User: The target is an SdiA-regulated domain protein from Enterobacteriaceae: MFSEYTNPVNKGLEGLTWDGNNQNLFAAKEMKDVTITRANMISNDMGIDKIIDPVAKSLKDVSGLHYHTPTSSLLILSHESPKIIEVNNEGRITDRLYLESGWSGLTESVPQAEGITLDYNGYLYIVSEPNLFYRFAK
The starting nanobody is: QVQLVESGGGLVQAGGSLRLSCAASRSISNFYEMGWYRQAPGKQRELVADIITTDRGMYADSVKGRFTIARDNAKNTAYLQMNSLKPEDTAVYYCNALDEDRFPDELWGQGTQVTVSS

In silico complex, binder last:
Amino acid sequence: MFSEYTNPVNKGLEGLTWDGNNQNLFAAKEMKDVTITRANMISNDMGIDKIIDPVAKSLKDVSGLHYHTPTSSLLILSHESPKIIEVNNEGRITDRLYLESGWSGLTESVPQAEGITLDYNGYLYIVSEPNLFYRFAK
Amino acid sequence: QVQLVESGGGLVQAGGSLRLSCAASRSISNFYEMGWYRQAPGKQRELVADIITTDRGMYADSVKGRFTIARDNAKNTAYLQMNSLKPEDTAVYYCNALDEDRFPDELWGQGTQVTVSS
Repeated sequence: MFSEYTNPVNKGLEGLTWDGNNQNLFAAKEMKDVTITRANMISNDMGIDKIIDPVAKSLKDVSGLHYHTPTSSLLILSHESPKIIEVNNEGRITDRLYLESGWSGLTESVPQAEGITLDYNGYLYIVSEPNLFYRFAK
Repeated sequence: QVQLVESGGGLVQAGGSLRLSCAASRSISNFYEMGWYRQAPGKQRELVADIITTDRGMYADSVKGRFTIARDNAKNTAYLQMNSLKPEDTAVYYCNALDEDRFPDELWGQGTQVTVSS
């Protein structure tokens, strides 16, 4: 299925998330550029596209993915950029959040953001090394 | 070759306003993002505001509520409205753009000086 992503050393999948309403799997890969594959798991056709790649190329890396069902959108976390972008099902950016000092109320940058989720009340949660936890209001 | 040209800088007293313009030499409808950076003497260049659509800008905490970014695709121009200016806003302001088809290359202007006197 994602054989182009199977590399045991420095290449492979960097993130994975699921849209249960549309049965879409999202997989992020980081080689030269960030790429994100959307795969429809119940389609009789190939059901695979790269509609997100044009905007994902603006990111320096991917360290997390989260599909948010209430808004039908993908959140993409990049700790090296450092930011989060929100992308709709048409591949267009609908929002972003900057994770460095002086933005989003942060007095210090988020050092190595690696996990992301968004609850149904609109609170965004990020975990970062070494053992940091962040919650952002909508 | 696409060029970005900033204008609208100058000397203004604290509490005053300036509107910066960034004119592109071609259509900006394909630009993924346009933004404004500033660089004060002896400091690193910092992002001040950006806009990914015509709907909404994002701002550094230090300028939020005072600065407004906008883009006008018909005029191939982005704007930064700067109100309630403070001496710490003194810097060279640079326009920046990301074309979806030209990654990783960013487009940069030459800069326009903003000086806020106390």
How does it sit?

Model: Numbering each chain sequentially, CDR2 lies against a target strand. Binder Asp50 forms a salt bridge with target Arg96, and binder Arg56 forms another with target Asp95. The nanobody's framework meets the target loop around Trp103, while CDR1 and CDR3 reach a helix. All structures, and every gain, loss or tie, are computed rather than measured.

User: Trial 1 makes I51S and M58Y. Binder Ile51 has no stable contact, and Met58 rests on target Arg96. What happens?

Model: Predicted binding is about the same, so the baseline stays. Tyr58 lies against target Asp95 and Arg96 and hydrogen-bonds to Asp95, while Ser51 touches nothing consistently. The added contact brings no net benefit.

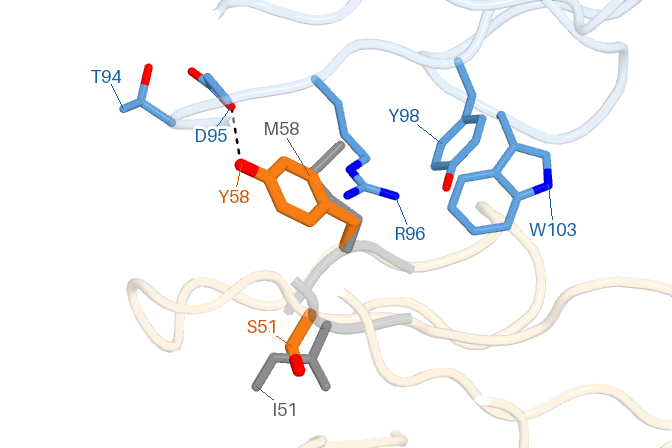
M58Y and I51S near target Asp95, Arg96 and Tyr98, with old side chains gray, new ones orange and target residues blue. Only one of the repeated predictions is pictured each time, with dashes for its possible hydrogen bonds; some don't hold up in repeat predictions, and the text doesn't count them.

User: Trial 2 makes I52K and F103Y. Binder Ile52 sits on target Ile93 and Thr94, and binder Phe103 on the helix at Pro54, Lys57 and Ser58.

Model: The pair gives a large predicted loss, with no reliable pose. A charged lysine may suit the greasy surface of target Ile93 poorly, though neither mutation is isolated.

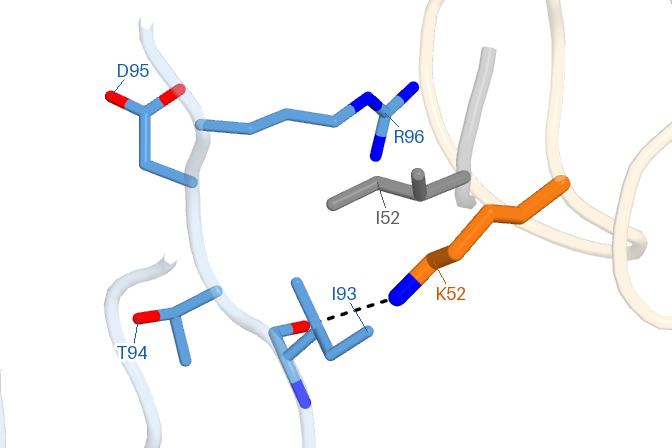
I52K beside target Ile93 through Arg96.

User: What about D50L and Y59L in trial 3? Besides its salt bridge, binder Asp50 hydrogen-bonds to target Tyr98. Binder Tyr59 grazes target Trp103.

Model: Predicted binding is much weaker, and the binder's placement becomes uncertain. Leucine can supply neither of the carboxylate's polar interactions, a plausible cause.

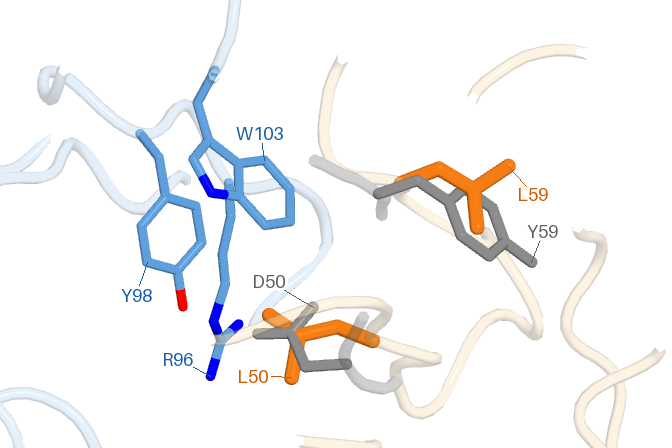
D50L and Y59L with target Arg96, Tyr98 and Trp103.

User: Trial 4 makes I52D and M58D, replacing the side chains on target Ile93, Thr94 and Arg96.

Model: This is predicted to impair binding severely, and no dependable pose emerges. Target Arg96 might seem to invite more acids, but these sacrifice nonpolar contact and may be repelled by target Asp95.

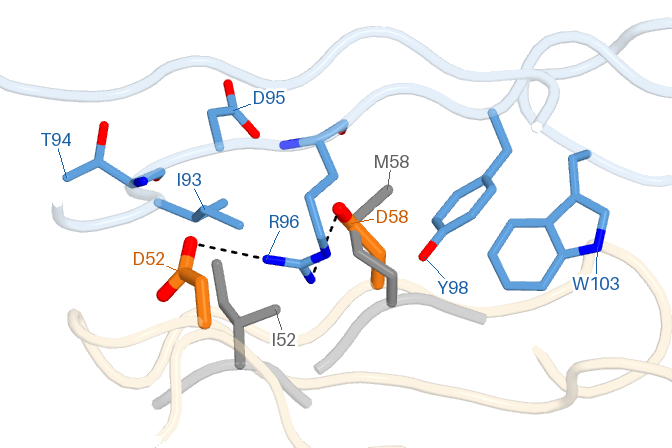
I52D and M58D near target Ile93, Asp95 and Arg96.

User: Trial 5 makes D50Y and M58W. Both original residues touch target Arg96, and binder Asp50 also reaches target Tyr98.

Model: The result is a large predicted loss, without a trustworthy pose. The salt-bridging carboxylate is gone, and two big rings may crowd this spot.

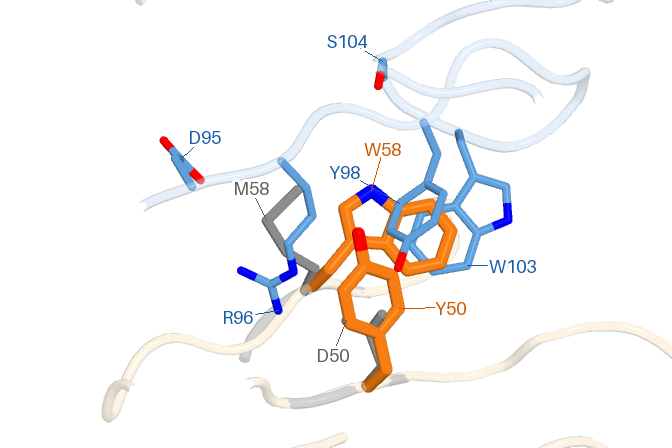
D50Y and M58W near target Arg96, Tyr98 and Trp103, with the variant laid onto the earlier pose.

User: Trial 6 makes M58N and F103D, changing binder contacts with target Arg96 and the helix, respectively.

Model: Predicted binding is essentially unchanged, and the baseline stands. Asn58 rests on target Tyr98, while Asp103 has no lasting contact. Binder Tyr32 also leaves target Val55, and the salt bridge from binder Arg56 disappears. The contacts don't explain the tie, but hint that those interactions are dispensable.

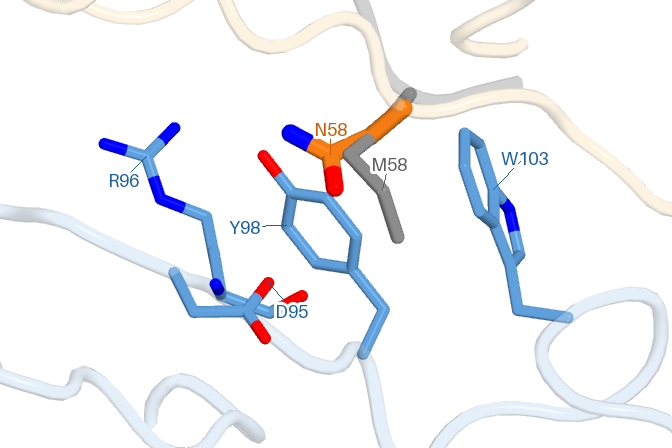
M58N with target Arg96, Tyr98 and Trp103.

User: Trial 7 combines G57Y, M58Y and E100M. Of these binder residues, only Met58 has a steady partner, target Arg96.

Model: Predicted binding is far weaker, and the pose is unresolved. M58Y is tolerated in trial 1, so suspicion falls on the other mutations, or on crowding between adjacent tyrosines.

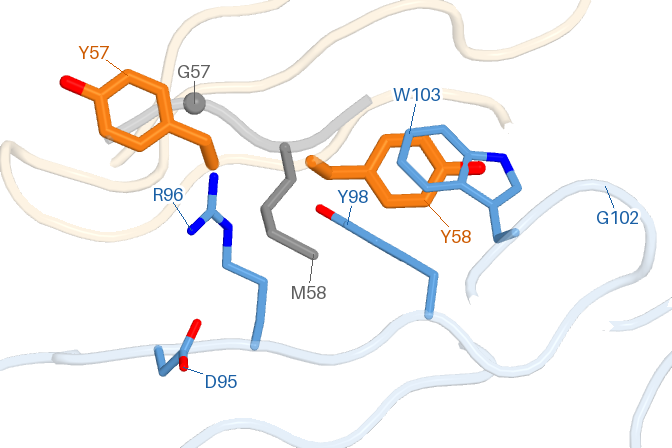
M58Y and G57Y near target Arg96, Tyr98 and Trp103, with the variant placed on the earlier pose.

User: In trial 8, D50P changes the partner of target Arg96 and Tyr98, and G57R changes a glycine with no regular contact.

Model: They give a predicted loss, with no convincing pose. Losing the carboxylate may again be responsible, and the added arginine could repel target Arg96.

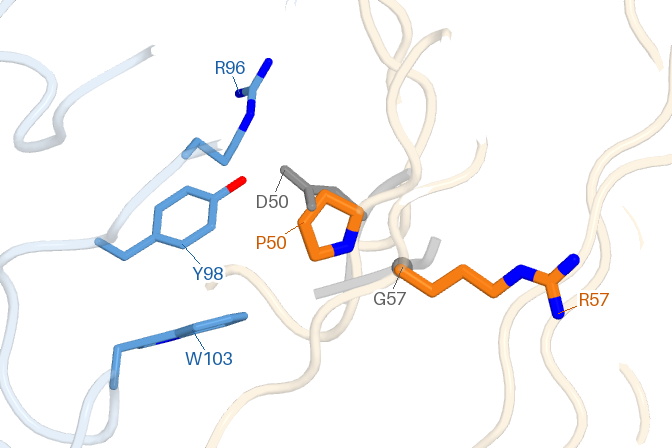
D50P and G57R with target Arg96, Tyr98 and Trp103.

User: Trial 9 makes I51Y and R56L. Binder Ile51 has no steady partner, while Arg56 pairs with target Asp95.

Model: The predicted effect is neutral, so the starting design remains the baseline. Tyr51 brushes target Arg96, and Leu56 makes no stable contact. Elsewhere, binder Leu98 meets target Ser58, and binder Asp61 loses a hydrogen bond to the backbone of target Ser104. The Asp95 salt bridge again appears expendable, perhaps because water competes for both charges.

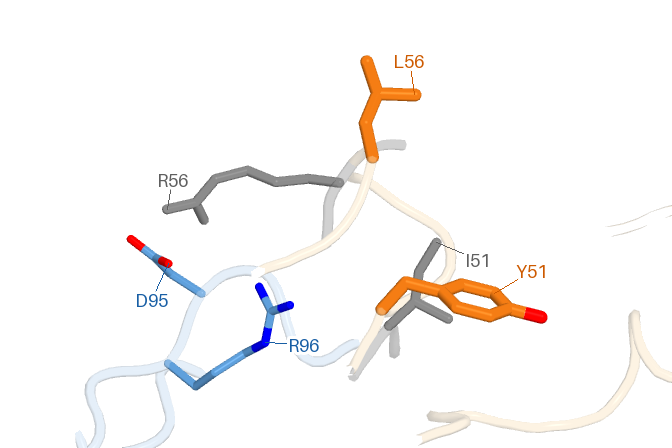
R56L and I51Y beside target Asp95 and Arg96.

User: Trial 10 makes I52A and G57E. Binder Ile52 covers target Ile93 and Thr94, and Gly57 has no settled contact.

Model: These are predicted to impair binding, and the pose is uncertain. Alanine may be too short to cover target Ile93, though the glutamate could share responsibility.

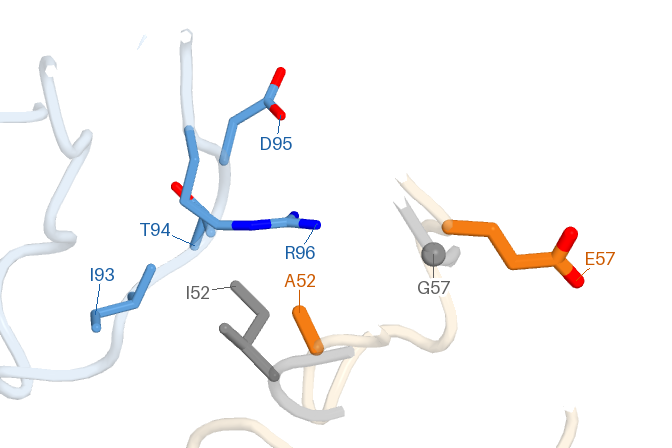
I52A and G57E beside target Ile93 through Arg96.

User: Trial 11 makes I52L and F103L, at the binder's contacts with target Ile93 and Thr94 and with the helix.

Model: This is a predicted gain, and both mutations enter the baseline. Leu52 keeps target Ile93 and Thr94 and adds Arg96. Leu103 retains target Pro54 and Ser58 but not Lys57, and binder Asp61 loses its bond to target Ser104. Leucine branches farther from the backbone than isoleucine and may fit the strand better, although credit cannot be divided between the mutations.

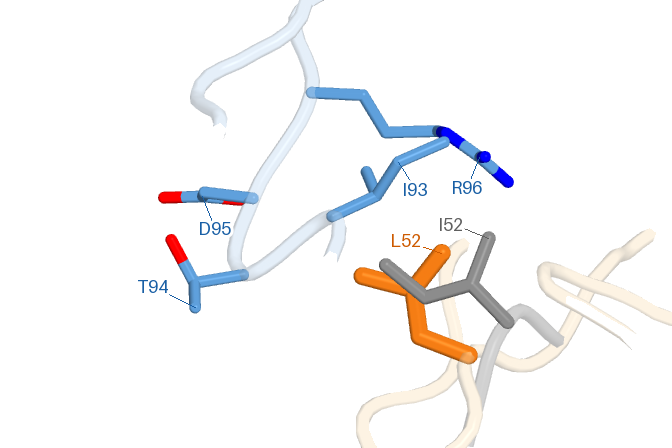
I52L with target Ile93 through Arg96.

User: Trial 12 makes Y32K, L52V and L103F. Binder Tyr32 lies on target Val55 and Ile93, Leu52 on Ile93, Thr94 and Arg96, and Leu103 on Pro54 and Ser58.

Model: Predicted binding is weaker. Val52 reaches only target Ile93, Lys32 trades its packing for a hydrogen bond to the backbone of target Gly91, and Phe103 touches target Pro54 and Val55. Binder Asp61 regains target Ser104, but binder Thr53 loses a hydrogen bond to target Arg92. Reduced nonpolar coverage is a likely cause.

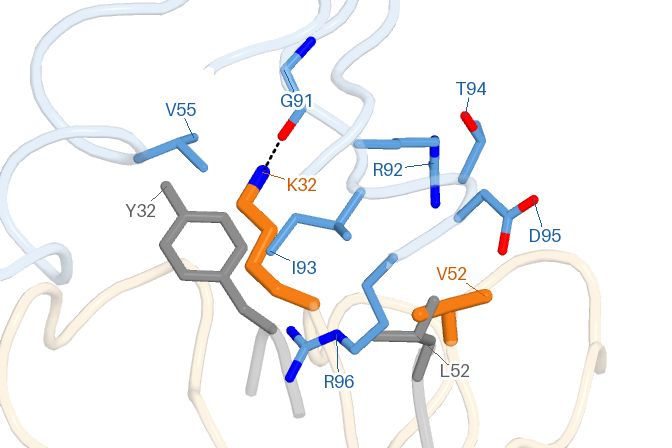
L52V and Y32K near target Val55, Gly91 and Ile93.

User: Trial 13 makes E33G, D50T and L52Y. In this baseline, binder Glu33 forms a salt bridge with target Lys83, Asp50 holds target Arg96 and Tyr98, and Leu52 covers the strand.

Model: A predicted loss follows, and the pose changes. Gly33 and Thr50 have no stable contacts, while Tyr52 moves to target Pro54 and Val55 and hydrogen-bonds to the Gly91 backbone. Without Asp50, and with a bulkier residue 52, CDR2 probably loses its hold on the strand.

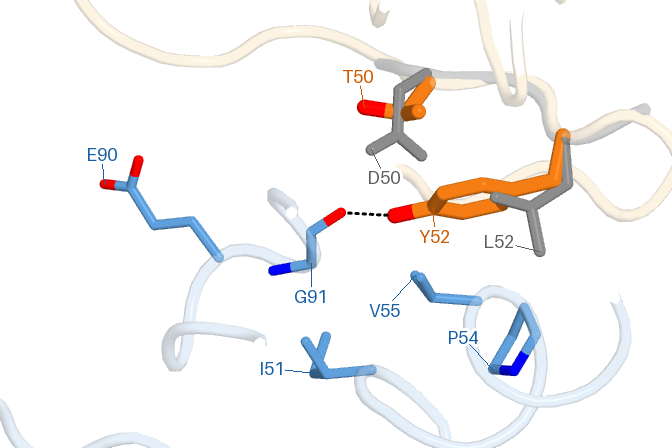
L52Y and D50T near target Pro54, Val55 and Gly91, with the old binder laid onto the new pose.

User: Trial 14 makes E33M, R56N and G57P. Binder Glu33 and Arg56 form salt bridges with target Lys83 and Asp95, respectively, and Gly57 has no steady contact.

Model: The trio is predicted to improve binding and joins the baseline, despite removing both bridges. Asn56 makes a backbone hydrogen bond with target Arg96, Pro57 grazes that arginine, and Met33 lightly touches target Arg96 and Tyr98. Proline may stiffen CDR2 in a shape that suits the strand, but no mutation is isolated.

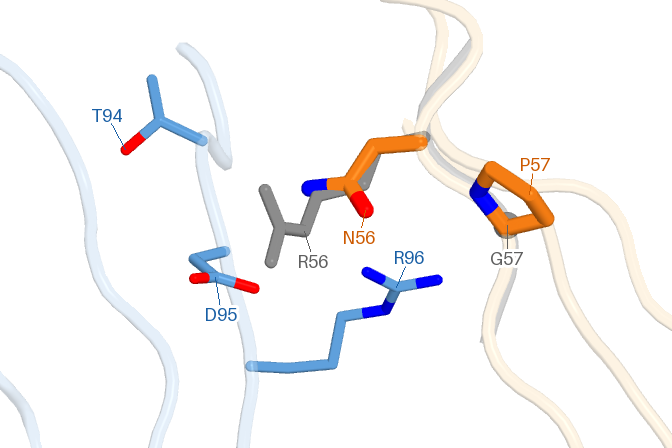
R56N and G57P beside target Thr94, Asp95 and Arg96.

User: Trial 15 makes Y32L and Y59N. Binder Tyr32 rests on target Val55 and Ile93 and hydrogen-bonds to the Gly91 backbone, while Tyr59 skims target Trp103.

Model: Predicted binding is stronger, and both mutations are kept. Leu32 preserves the packing without the hydrogen bond, and Asn59 still only skims target Trp103. Binder Asn56 gains a hydrogen bond to target Arg96, and binder Asp61 gains one to the backbone of target Trp103. The smaller side chains may let the binder settle closer.

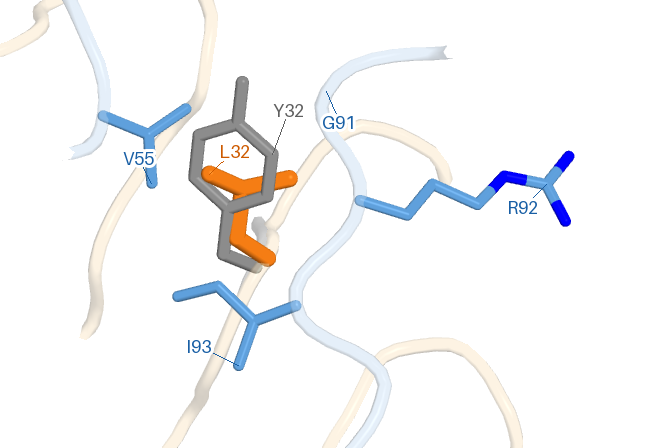
Y32L with target Val55, Gly91, Arg92 and Ile93.

User: Which design is best overall?

Model: The trial 15 design, carrying Y32L, E33M, I52L, R56N, G57P, Y59N and F103L: QVQLVESGGGLVQAGGSLRLSCAASRSISNFLMMGWYRQAPGKQRELVADILTTDNPMNADSVKGRFTIARDNAKNTAYLQMNSLKPEDTAVYYCNALDEDRLPDELWGQGTQVTVSS
Its predicted binding is much stronger than the start's, with moderate confidence in the modelled interface.

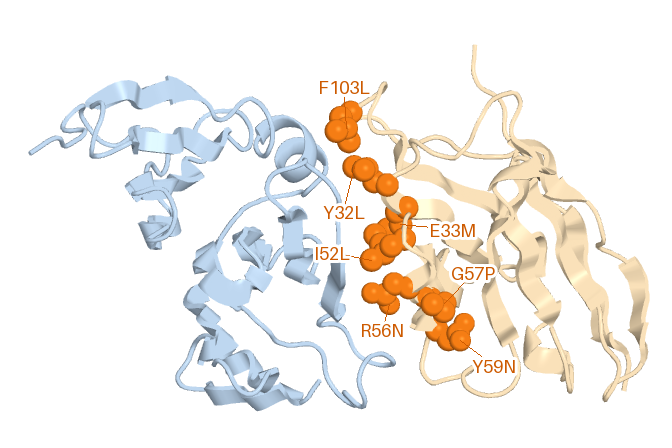
The final complex, with the target pale blue, the binder pale orange and side chains that differ from the start as orange spheres.

User: What does this target want from a binder?

Model: The predictions favor an interface centered on target Arg96 and Tyr98, held by binder Asp50, with Asn56 hydrogen-bonding along the strand and Pro57 beside it. They favor medium-sized nonpolar side chains around target Ile93, namely Leu32, Met33 and Leu52, and Leu103 against the helix at target Pro54 and Val55. Binder Leu47, Met58, Ala60 and Asp61 enclose target Trp103, with Asp61 bonding to that loop's backbone, though of these only Met58 is varied. Salt bridges to target Asp95 and Lys83 look optional.

The predictions disfavor replacing binder Asp50, placing charged, small or aromatic residues at 52, and placing bulky or charged ones at 57. Because every trial combines mutations, these preferences remain inferences.